User: The target is a bacterial ABM domain-containing protein: MIIITASFISPSAKRADIITLCSEHSARSRAEPGCISHHIHADCDDPGRLFFHEEWQDEAAVAAHFAVPESGDFVKRLAVLVGERPEINLYRAEAVSMAELG

The starting binder is a nanobody: QVQLVESGGGMVQPGGSLRLSCAASGFTISKYRNSWVRRAPGKGPEWVSSIMPGSTRTLYADSVKGRFTISRDNAKNTLYLQMNSLKPEDTALYYCAKINLSENWYDTDWGQGTQVTVSS

Structure prediction before any mutation:
């Protein structure tokens, strides 16, 4: 499983547009093969801070996601609205049960 | 300017073969990850295959493994997709993408696509 995260501050003047753009991107991405989950979140203590959390089946699903033109357009538009390039972080992850933790 | 131009599409019967080409200009194709992506009628984009920068490492979607082969000719600055044993479900607009990956970001460029139609 691959986890993708990105965190950034949404400028208040552009926040509504940023949330709409991010929500549309998540909805489109959830329909892609191998997408387990894809959501935009707001920090309850700092509502201007937004956070993507994505779970993808494998590297092939992520490679497909990065090749989608709409996703490429999204990241370019997001960076303009935010005023910087959010860091996109990838993690290879495996679920562990509570019983496995000794 | 970066340009990607696909060609080689057409009509073919099930079981047939086609070779798609993607001529690149404005950049050196071997320096980037290159991908083939397809859009079937009424569906969103589906990744088909990728080839890594500066290497022979390739990746394929499960639906095309063993039937499709991605390759690159650096002298011609051209990406290829050899498609064998074609099926009706392979019918789609096929386009190539240039993908520039950095540690924490990515950029893409893509062409206009070439139509592949597999029918009796």
């Amino acid at each position: 499983m691959i986890i993708i995260t990105a965190s950034f501050i949404s400028p208040s003047a552009k926040r509504a547009d940023i949330i709409t753009l991010c929500s549309e991107h998540s909805a489109r991405s959830r329909a892609e093969p191998g997408c387990i989950s894809h959501h935009i979140h707001a920090d309850c203590d700092d509502p201007g801070r937004l956070f993507f959390h994505e779970e993808w089946q494998d590297e092939a699903a992520v490679a497909a996601h990065f090749a989608v033109p709409e996703s490429g357009d999204f990241v370019k538009r997001l960076a303009v609205l935010v005023g910087e390039r959010p860091e996109i972080n990838l993690y290879r992850a495996e679920a562990v049960s509570m019983a496995e933790l000794g | 300017q970066v340009q990607l131009v696909e060609s080689g599409g057409g009509m073919v019967q099930p079981g047939g073969s086609l070779r798609l080409s993607c001529a690149a200009s404005g950049f050196t194709i071997s320096k980037y990850r290159n991908s083939w992506v397809r859009r079937a009628p009424g569906k969103g984009p589906e990744w088909v295959s990728s080839i890594m920068p500066g290497s022979t490492r390739t990746l394929y979607a499960d639906s095309v493994k063993g039937r499709f082969t991605i390759s690159r000719d650096n002298a011609k600055n051209t990406l290829y997709l050899q498609m064998n044993s074609l099926k009706p479900e392979d019918t789609a607009l096929y386009y190539c993408a240039k993908i520039n990956l950095s540690e924490n970001w990515y950029d893409t460029d893509w062409g206009q696509g070439t139509q592949v139609t597999v029918s009796s």

How does it sit?

Advisor: Its framework covers a helical stretch of the target, with binder Trp47 on Ala60 and Ala64, and binder Arg39 salt-bridged to Glu70. In the CDR3 loop, Asn104 pairs backbones with target Ile88, while Trp105 and Tyr106 rest against target Val75. Numbering is sequential along each chain. All structures and binding effects here are computed, not measured.

User: Tighter or looser binding with glutamate in place of binder Asn104 and threonine in place of Trp105?

Advisor: Looser, by prediction. Trp105 spreads across target Val75, Ala79, Arg85, Pro86 and Ile88, probably too broad a surface for threonine. The variant has no reliable pose, though, and either mutation could be responsible.

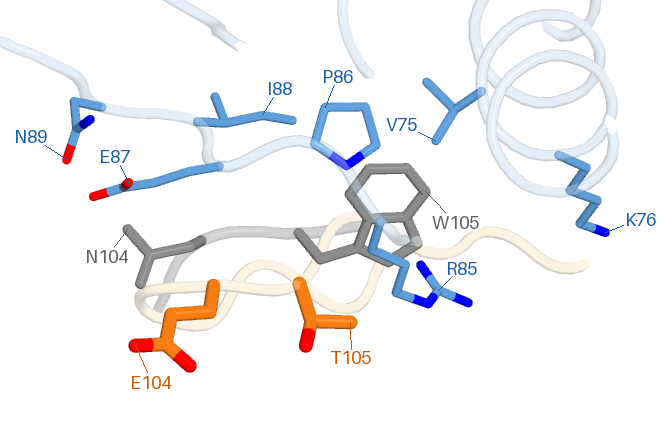
Thr105 and Glu104 in orange, the old side chains in gray, and target residues including Val75 and Ile88 in blue. The close-ups each come from a single predicted structure, whose polar contacts are dashed; the text goes by what most predictions agree on, which may be fewer bonds.

User: Does glutamate in place of Asn104, alone, leave affinity intact?

Advisor: No, predicted affinity drops. Asn104 touches target Glu87 and hydrogen-bonds to target Asn89. The new contacts are uncertain, but a negative charge may be unwelcome beside Glu87.

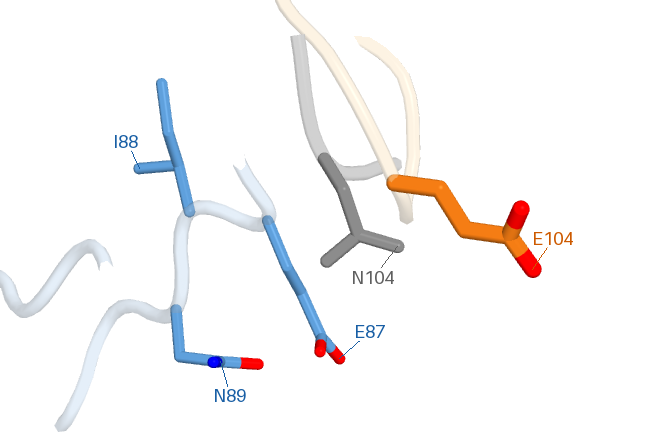
Glutamate at 104, with target Glu87, Ile88 and Asn89.

User: What are threonine for Ser35, phenylalanine for Ile99 and serine for Tyr106 likely to do to binding?

Advisor: Likely diminish it greatly. Tyr106 lies against target Phe66, Val75 and Ile88, and Ile99 against Ala67, which binder Ser35 grazes. Losing the tyrosine ring plausibly hurts, but no dependable structure confirms that.

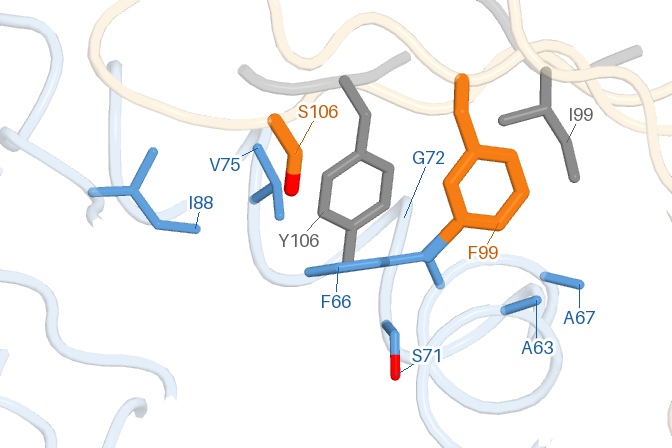
Ser106 and Phe99, with target Phe66, Ala67 and Val75.

User: What does methionine in place of Asn104 do?

Advisor: It weakens predicted binding and leaves the pose unsettled. Methionine is neutral, so charge cannot explain both substitutions here. Asparagine's short, hydrogen-bonding amide may be what suits the spot beside target Asn89.

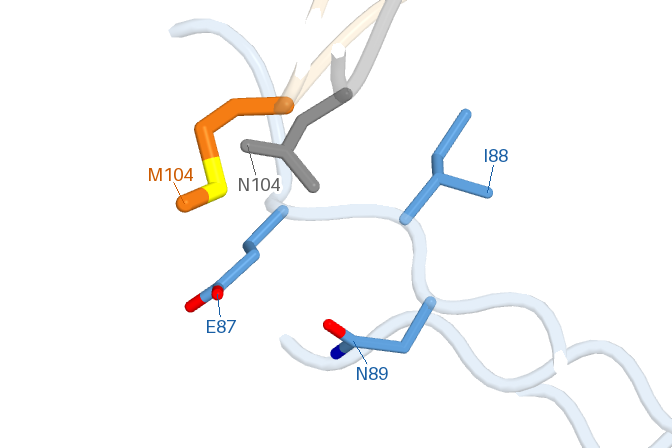
Methionine at 104, with target Glu87 through Asn89.

User: Tell me whether aspartate for Asn104, proline for Tyr106 and alanine for Thr108 leave binding better or worse.

Advisor: Worse, as modelled. Thr108's backbone bonds to target Lys76, which alanine could in principle preserve, whereas proline removes an aromatic ring and constrains the loop. Without a trustworthy pose, the cause stays open.

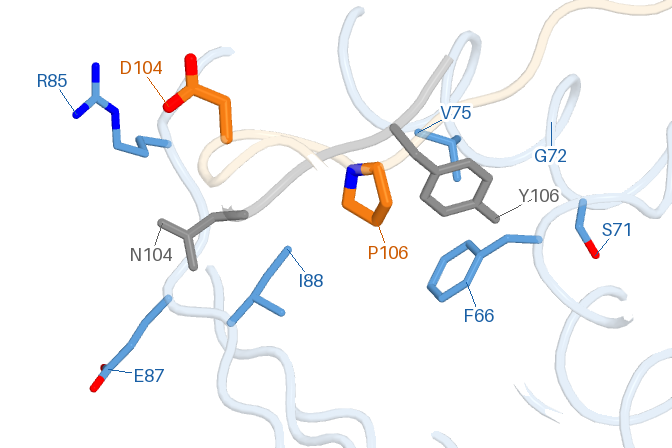
Pro106 and Asp104, with target Phe66, Val75 and Glu87.

User: With arginine for Asn104 and glutamine for Tyr106, would the binder hold on more firmly?

Advisor: No, it is expected to hold far less firmly. Its placement is uncertain, but arginine may be too long for asparagine's site, and glutamine too polar for target Phe66 and Val75.

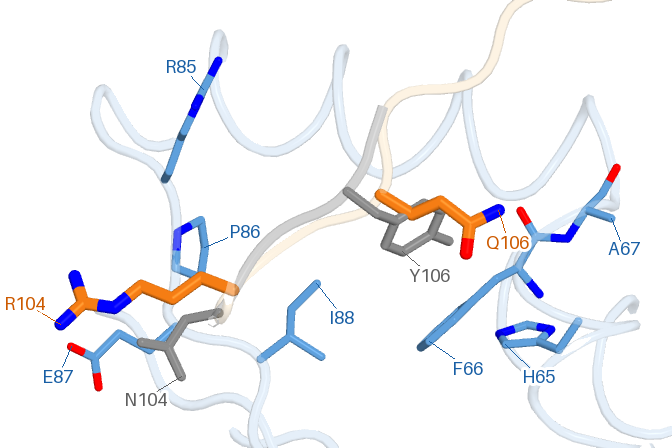
Gln106 and Arg104 overlaid on the earlier pose, with target Phe66 and Glu87.

User: Tighter or looser with asparagine in place of Thr108?

Advisor: Tighter, by prediction. The backbone bond to target Lys76 stays, and asparagine adds hydrogen bonds to the backbone of target Phe66 and Val68. Its amide apparently reaches groups that threonine's hydroxyl cannot. Binder Tyr106 also gains contact with target Ser71. This design replaces the start as the reference, on which trials are built and judged.

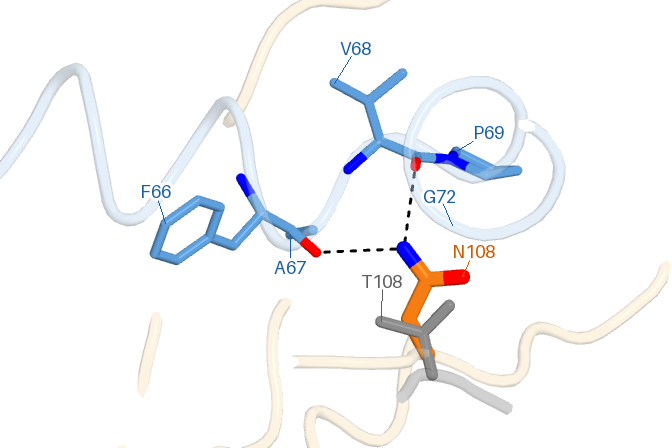
Asparagine at 108, with target Phe66 and Val68.

User: Does threonine in place of Tyr106 leave affinity intact?

Advisor: No, computed affinity falls sharply. No clear pose emerges, but this lone mutation shows that Tyr106 matters. A small, branched side chain probably cannot span target Phe66, Ser71, Val75 and Ile88 as the ring does.

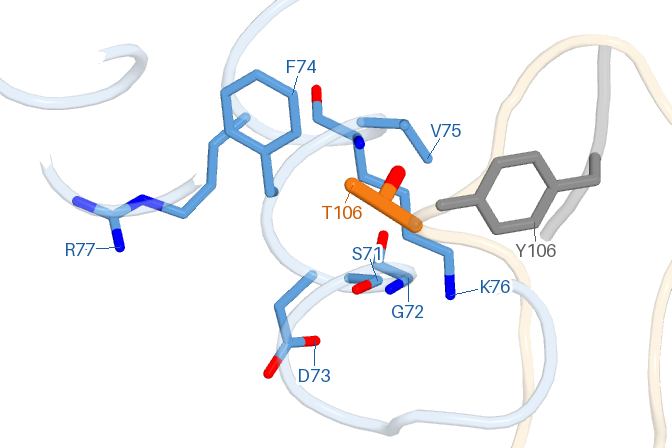
Threonine at 106 overlaid on the earlier pose, with target Ser71 and Val75.

User: What are tryptophan for Ile99 and phenylalanine for Tyr106 likely to do?

Advisor: Likely diminish binding severely. Phenylalanine keeps the ring but lacks the hydroxyl, while tryptophan may crowd target Ala67, where isoleucine fits. With the geometry unresolved, either could be the cause.

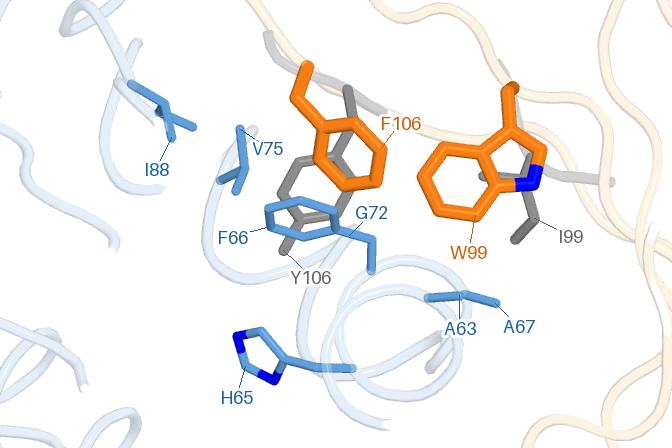
Phe106 and Trp99, with target Phe66, Ala67 and Val75.

User: What do threonine for Ile99 and valine for both Tyr106 and Asn108 do?

Advisor: They greatly weaken predicted binding. The new contacts are unknown, but both the ring on target Phe66 and the amide bonding to its backbone are gone, plausibly removing two supports at once.

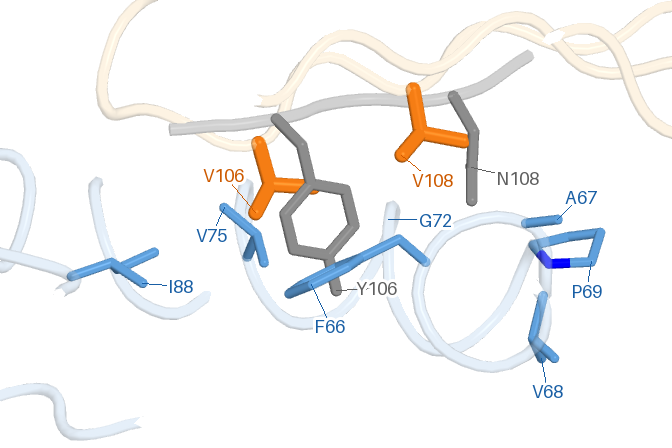
Val106 and Val108, with target Phe66, Val68 and Val75.

User: Tell me whether arginine for Lys31 and serine for Asn108 do better or worse than the reference.

Advisor: Worse, as modelled. Serine keeps the backbone bond to target Lys76 but loses those to Phe66 and Val68, and binder Tyr106 leaves target Ser71. Neither residue at 31 steadily touches the target, so serine's shorter reach is the likelier cause.

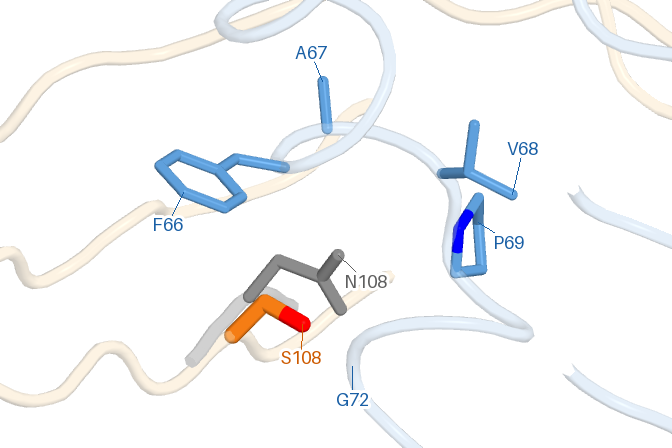
Serine at 108, with target Phe66 and Val68.

User: With serine for Asn104 and glutamate for Trp105, would the grip be firmer?

Advisor: No, the predicted grip is much weaker. Glutamate would bring a negative charge to tryptophan's largely hydrophobic patch near target Glu87, and serine may miss target Asn89. Both are inferences, since the pose is unreliable.

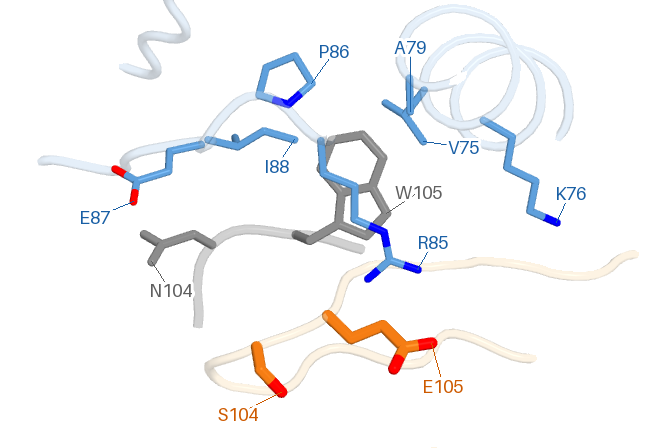
Glu105 and Ser104 overlaid on the earlier pose, with target Val75, Arg85 and Glu87.

User: Tighter or looser with valine for Ile99, glutamine for Leu101 and tyrosine for Trp105?

Advisor: Much looser, by prediction. Ile99 meets target Ala67, and Leu101 just brushes target Phe66. All three mutations trim hydrophobic surface, which may add up, but there is no firm structure to explain the loss.

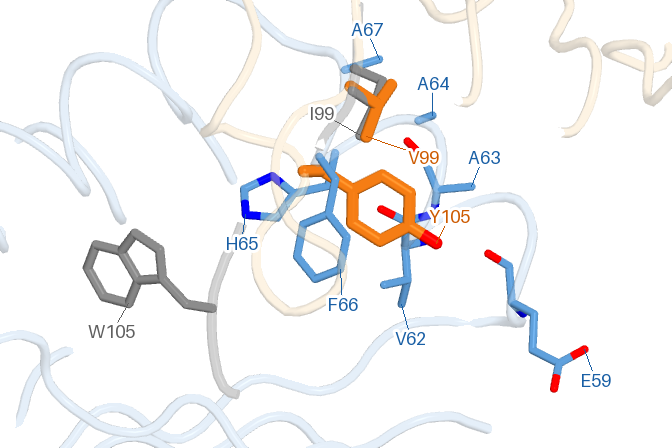
Tyr105 and Val99 overlaid on the earlier pose, with target Ala63, Phe66 and Ala67.

User: Do leucine for Asn104 and tryptophan for Asn108 leave affinity intact?

Advisor: No, expected affinity drops steeply. Two amides that hydrogen-bond to the target disappear, and tryptophan may be too bulky beside target Phe66 and Val68. Where the replacements settle is unclear.

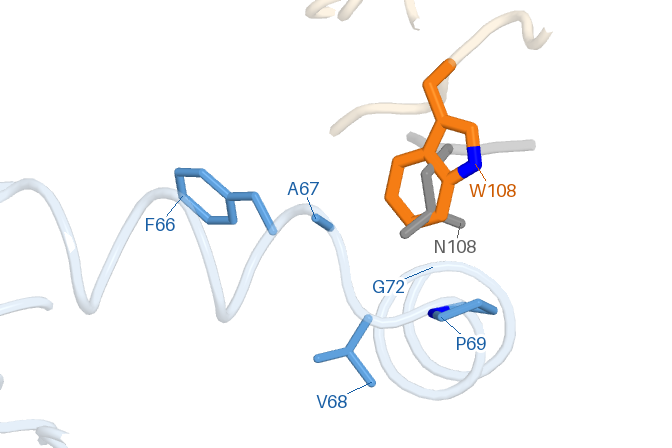
Tryptophan at 108, with target Phe66, Val68 and Pro69.

User: What are serine for Ile99 and arginine for Asn104 likely to do?

Advisor: Likely diminish binding a great deal. Serine offers target Ala67 little hydrophobic surface, and arginine may disturb the pairing with target Ile88, though no convincing pose supports either explanation.

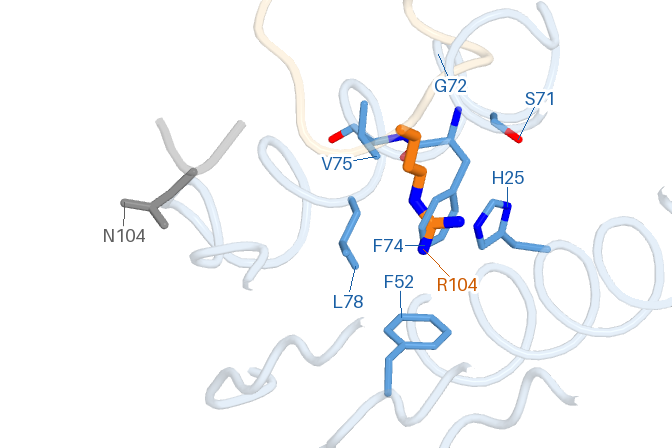
Arginine at 104 overlaid on the earlier pose, with target Phe74 and Val75.

User: What do valine for Ile99, threonine for Asn104 and serine for Asn108 do?

Advisor: They weaken modelled binding. Val99 touches target Phe66 as well as Ala67, and binder Trp110 gains target Gly72. However, Thr104 loses the bond to target Asn89, and Ser108 those to target Phe66 and Val68. The extra packing apparently cannot compensate.

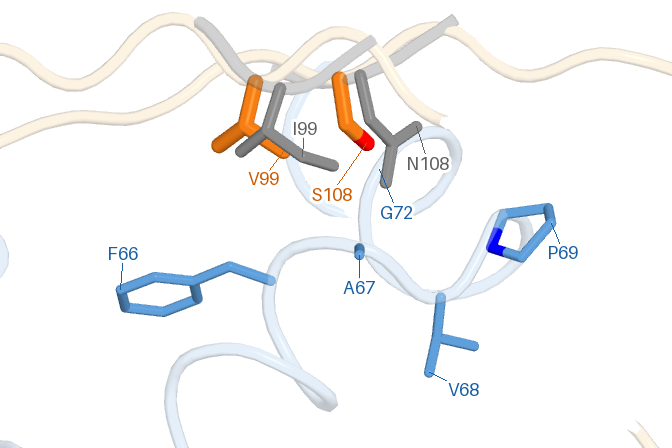
Ser108 and Val99, with target Phe66, Ala67 and Val68.

User: Tell me whether alanine for Pro53 and lysine for Trp105 leave binding better or worse.

Advisor: Better, by prediction, and this becomes the reference. Lys105 trades tryptophan's broad footprint for packing against target Arg85 and Glu87, where the glutamate may favor its positive charge. Position 53 has no steady contact before or after. Binder Arg57 gains a salt bridge to target Glu59, Trp47 reaches target Ala63, and Pro45 shifts from target Val68 to Pro69, while Asn104 loses target Glu87 and Asn89. Neither mutation can take sole credit.

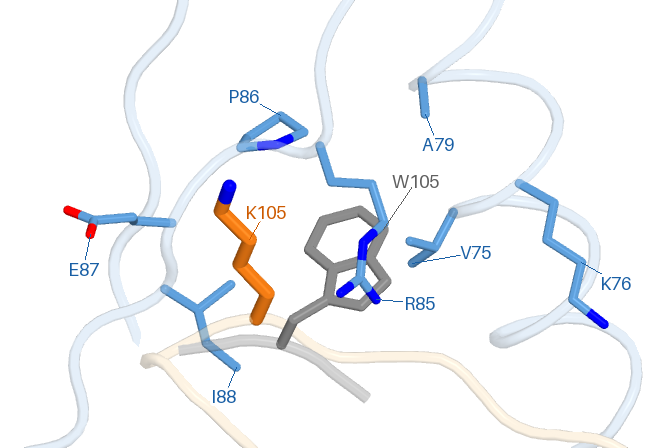
Lysine at 105, with target Arg85 and Glu87.

User: With aspartate for Lys31, methionine for Arg33 and aspartate for Glu103, would it hold more firmly?

Advisor: Yes, more firmly as computed, so all three join the reference. Arg33 only skims target Ala63 and Phe66, whereas methionine packs against both, plausibly a better match for nonpolar surface. Neither aspartate makes steady contact, though either may contribute. Binder Trp110 gains target Ala67, while Tyr95 leaves target Pro69 and Asp109 loses its salt bridge to target Lys76.

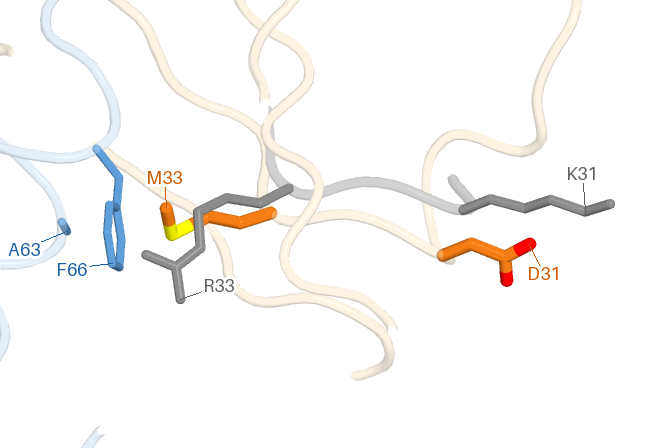
Met33 and Asp31, with target Ala63 and Phe66.

User: Tighter or looser with leucine for Ser35 and tyrosine for binder Leu59?

Advisor: Far looser, by prediction. Leu35 packs against target Ala67, which serine hardly reaches, and Tyr59 touches target Ala60 as well as Glu59. Yet binder Arg39 loses its salt bridge to target Glu70, Lys105 leaves target Arg85, and Arg57 nears the like-charged target Arg92. The added bulk may push the binder out of alignment.

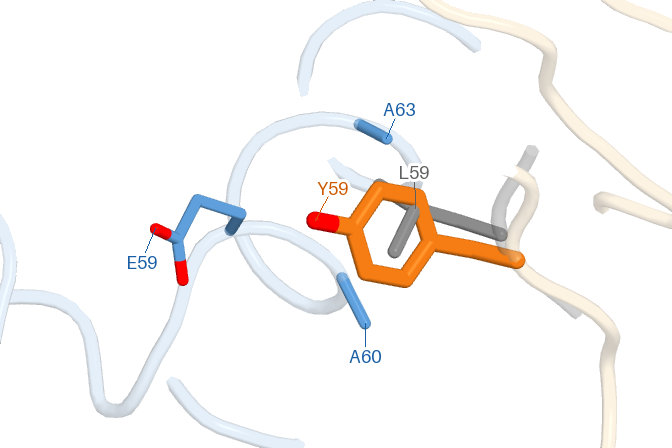
Tyrosine at binder position 59, with target Glu59, Ala60 and Ala63.

User: Which design comes out best?

Advisor: The one carrying Asp31, Met33, Ala53, Asp103, Lys105 and Asn108. It has a confidently modelled interface and is predicted to bind far better than the start: QVQLVESGGGMVQPGGSLRLSCAASGFTISDYMNSWVRRAPGKGPEWVSSIMAGSTRTLYADSVKGRFTISRDNAKNTLYLQMNSLKPEDTALYYCAKINLSDNKYDNDWGQGTQVTVSS

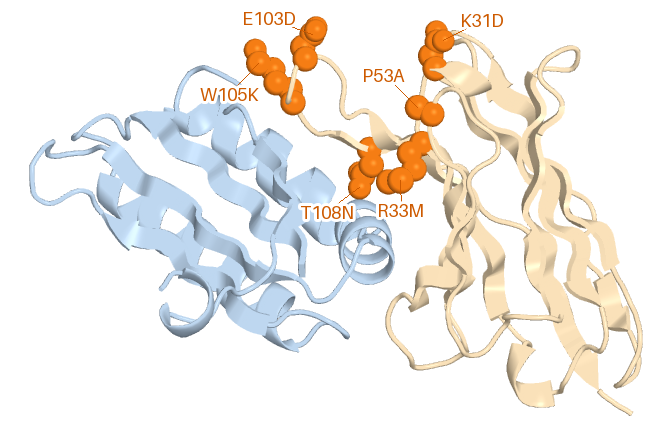
The final complex, target pale blue and binder pale orange, with mutated side chains as orange spheres.

User: What does this target want from a binder?

Advisor: The predictions favor nonpolar cover for target Ala63, Phe66 and Ala67, supplied by binder Met33, Trp47, Ile99 and Leu101. They favor tyrosine at 106, which in the final design packs against target Phe66 and Val75 and hydrogen-bonds to the backbone of Phe66 and Gly72. Asparagine suits both 108, where it reaches the target backbone, and 104, which pairs with target Ile88.

Around that core, binder Arg39, Arg57 and Asp107 form salt bridges with target Glu70, Glu59 and Arg85 respectively. Lysine can serve at 105, at least alongside Ala53. The predictions argue against replacing Tyr106 or either asparagine and, more tentatively because those mutations come in groups, against changing Ile99 or enlarging binder positions 35 and 59 together.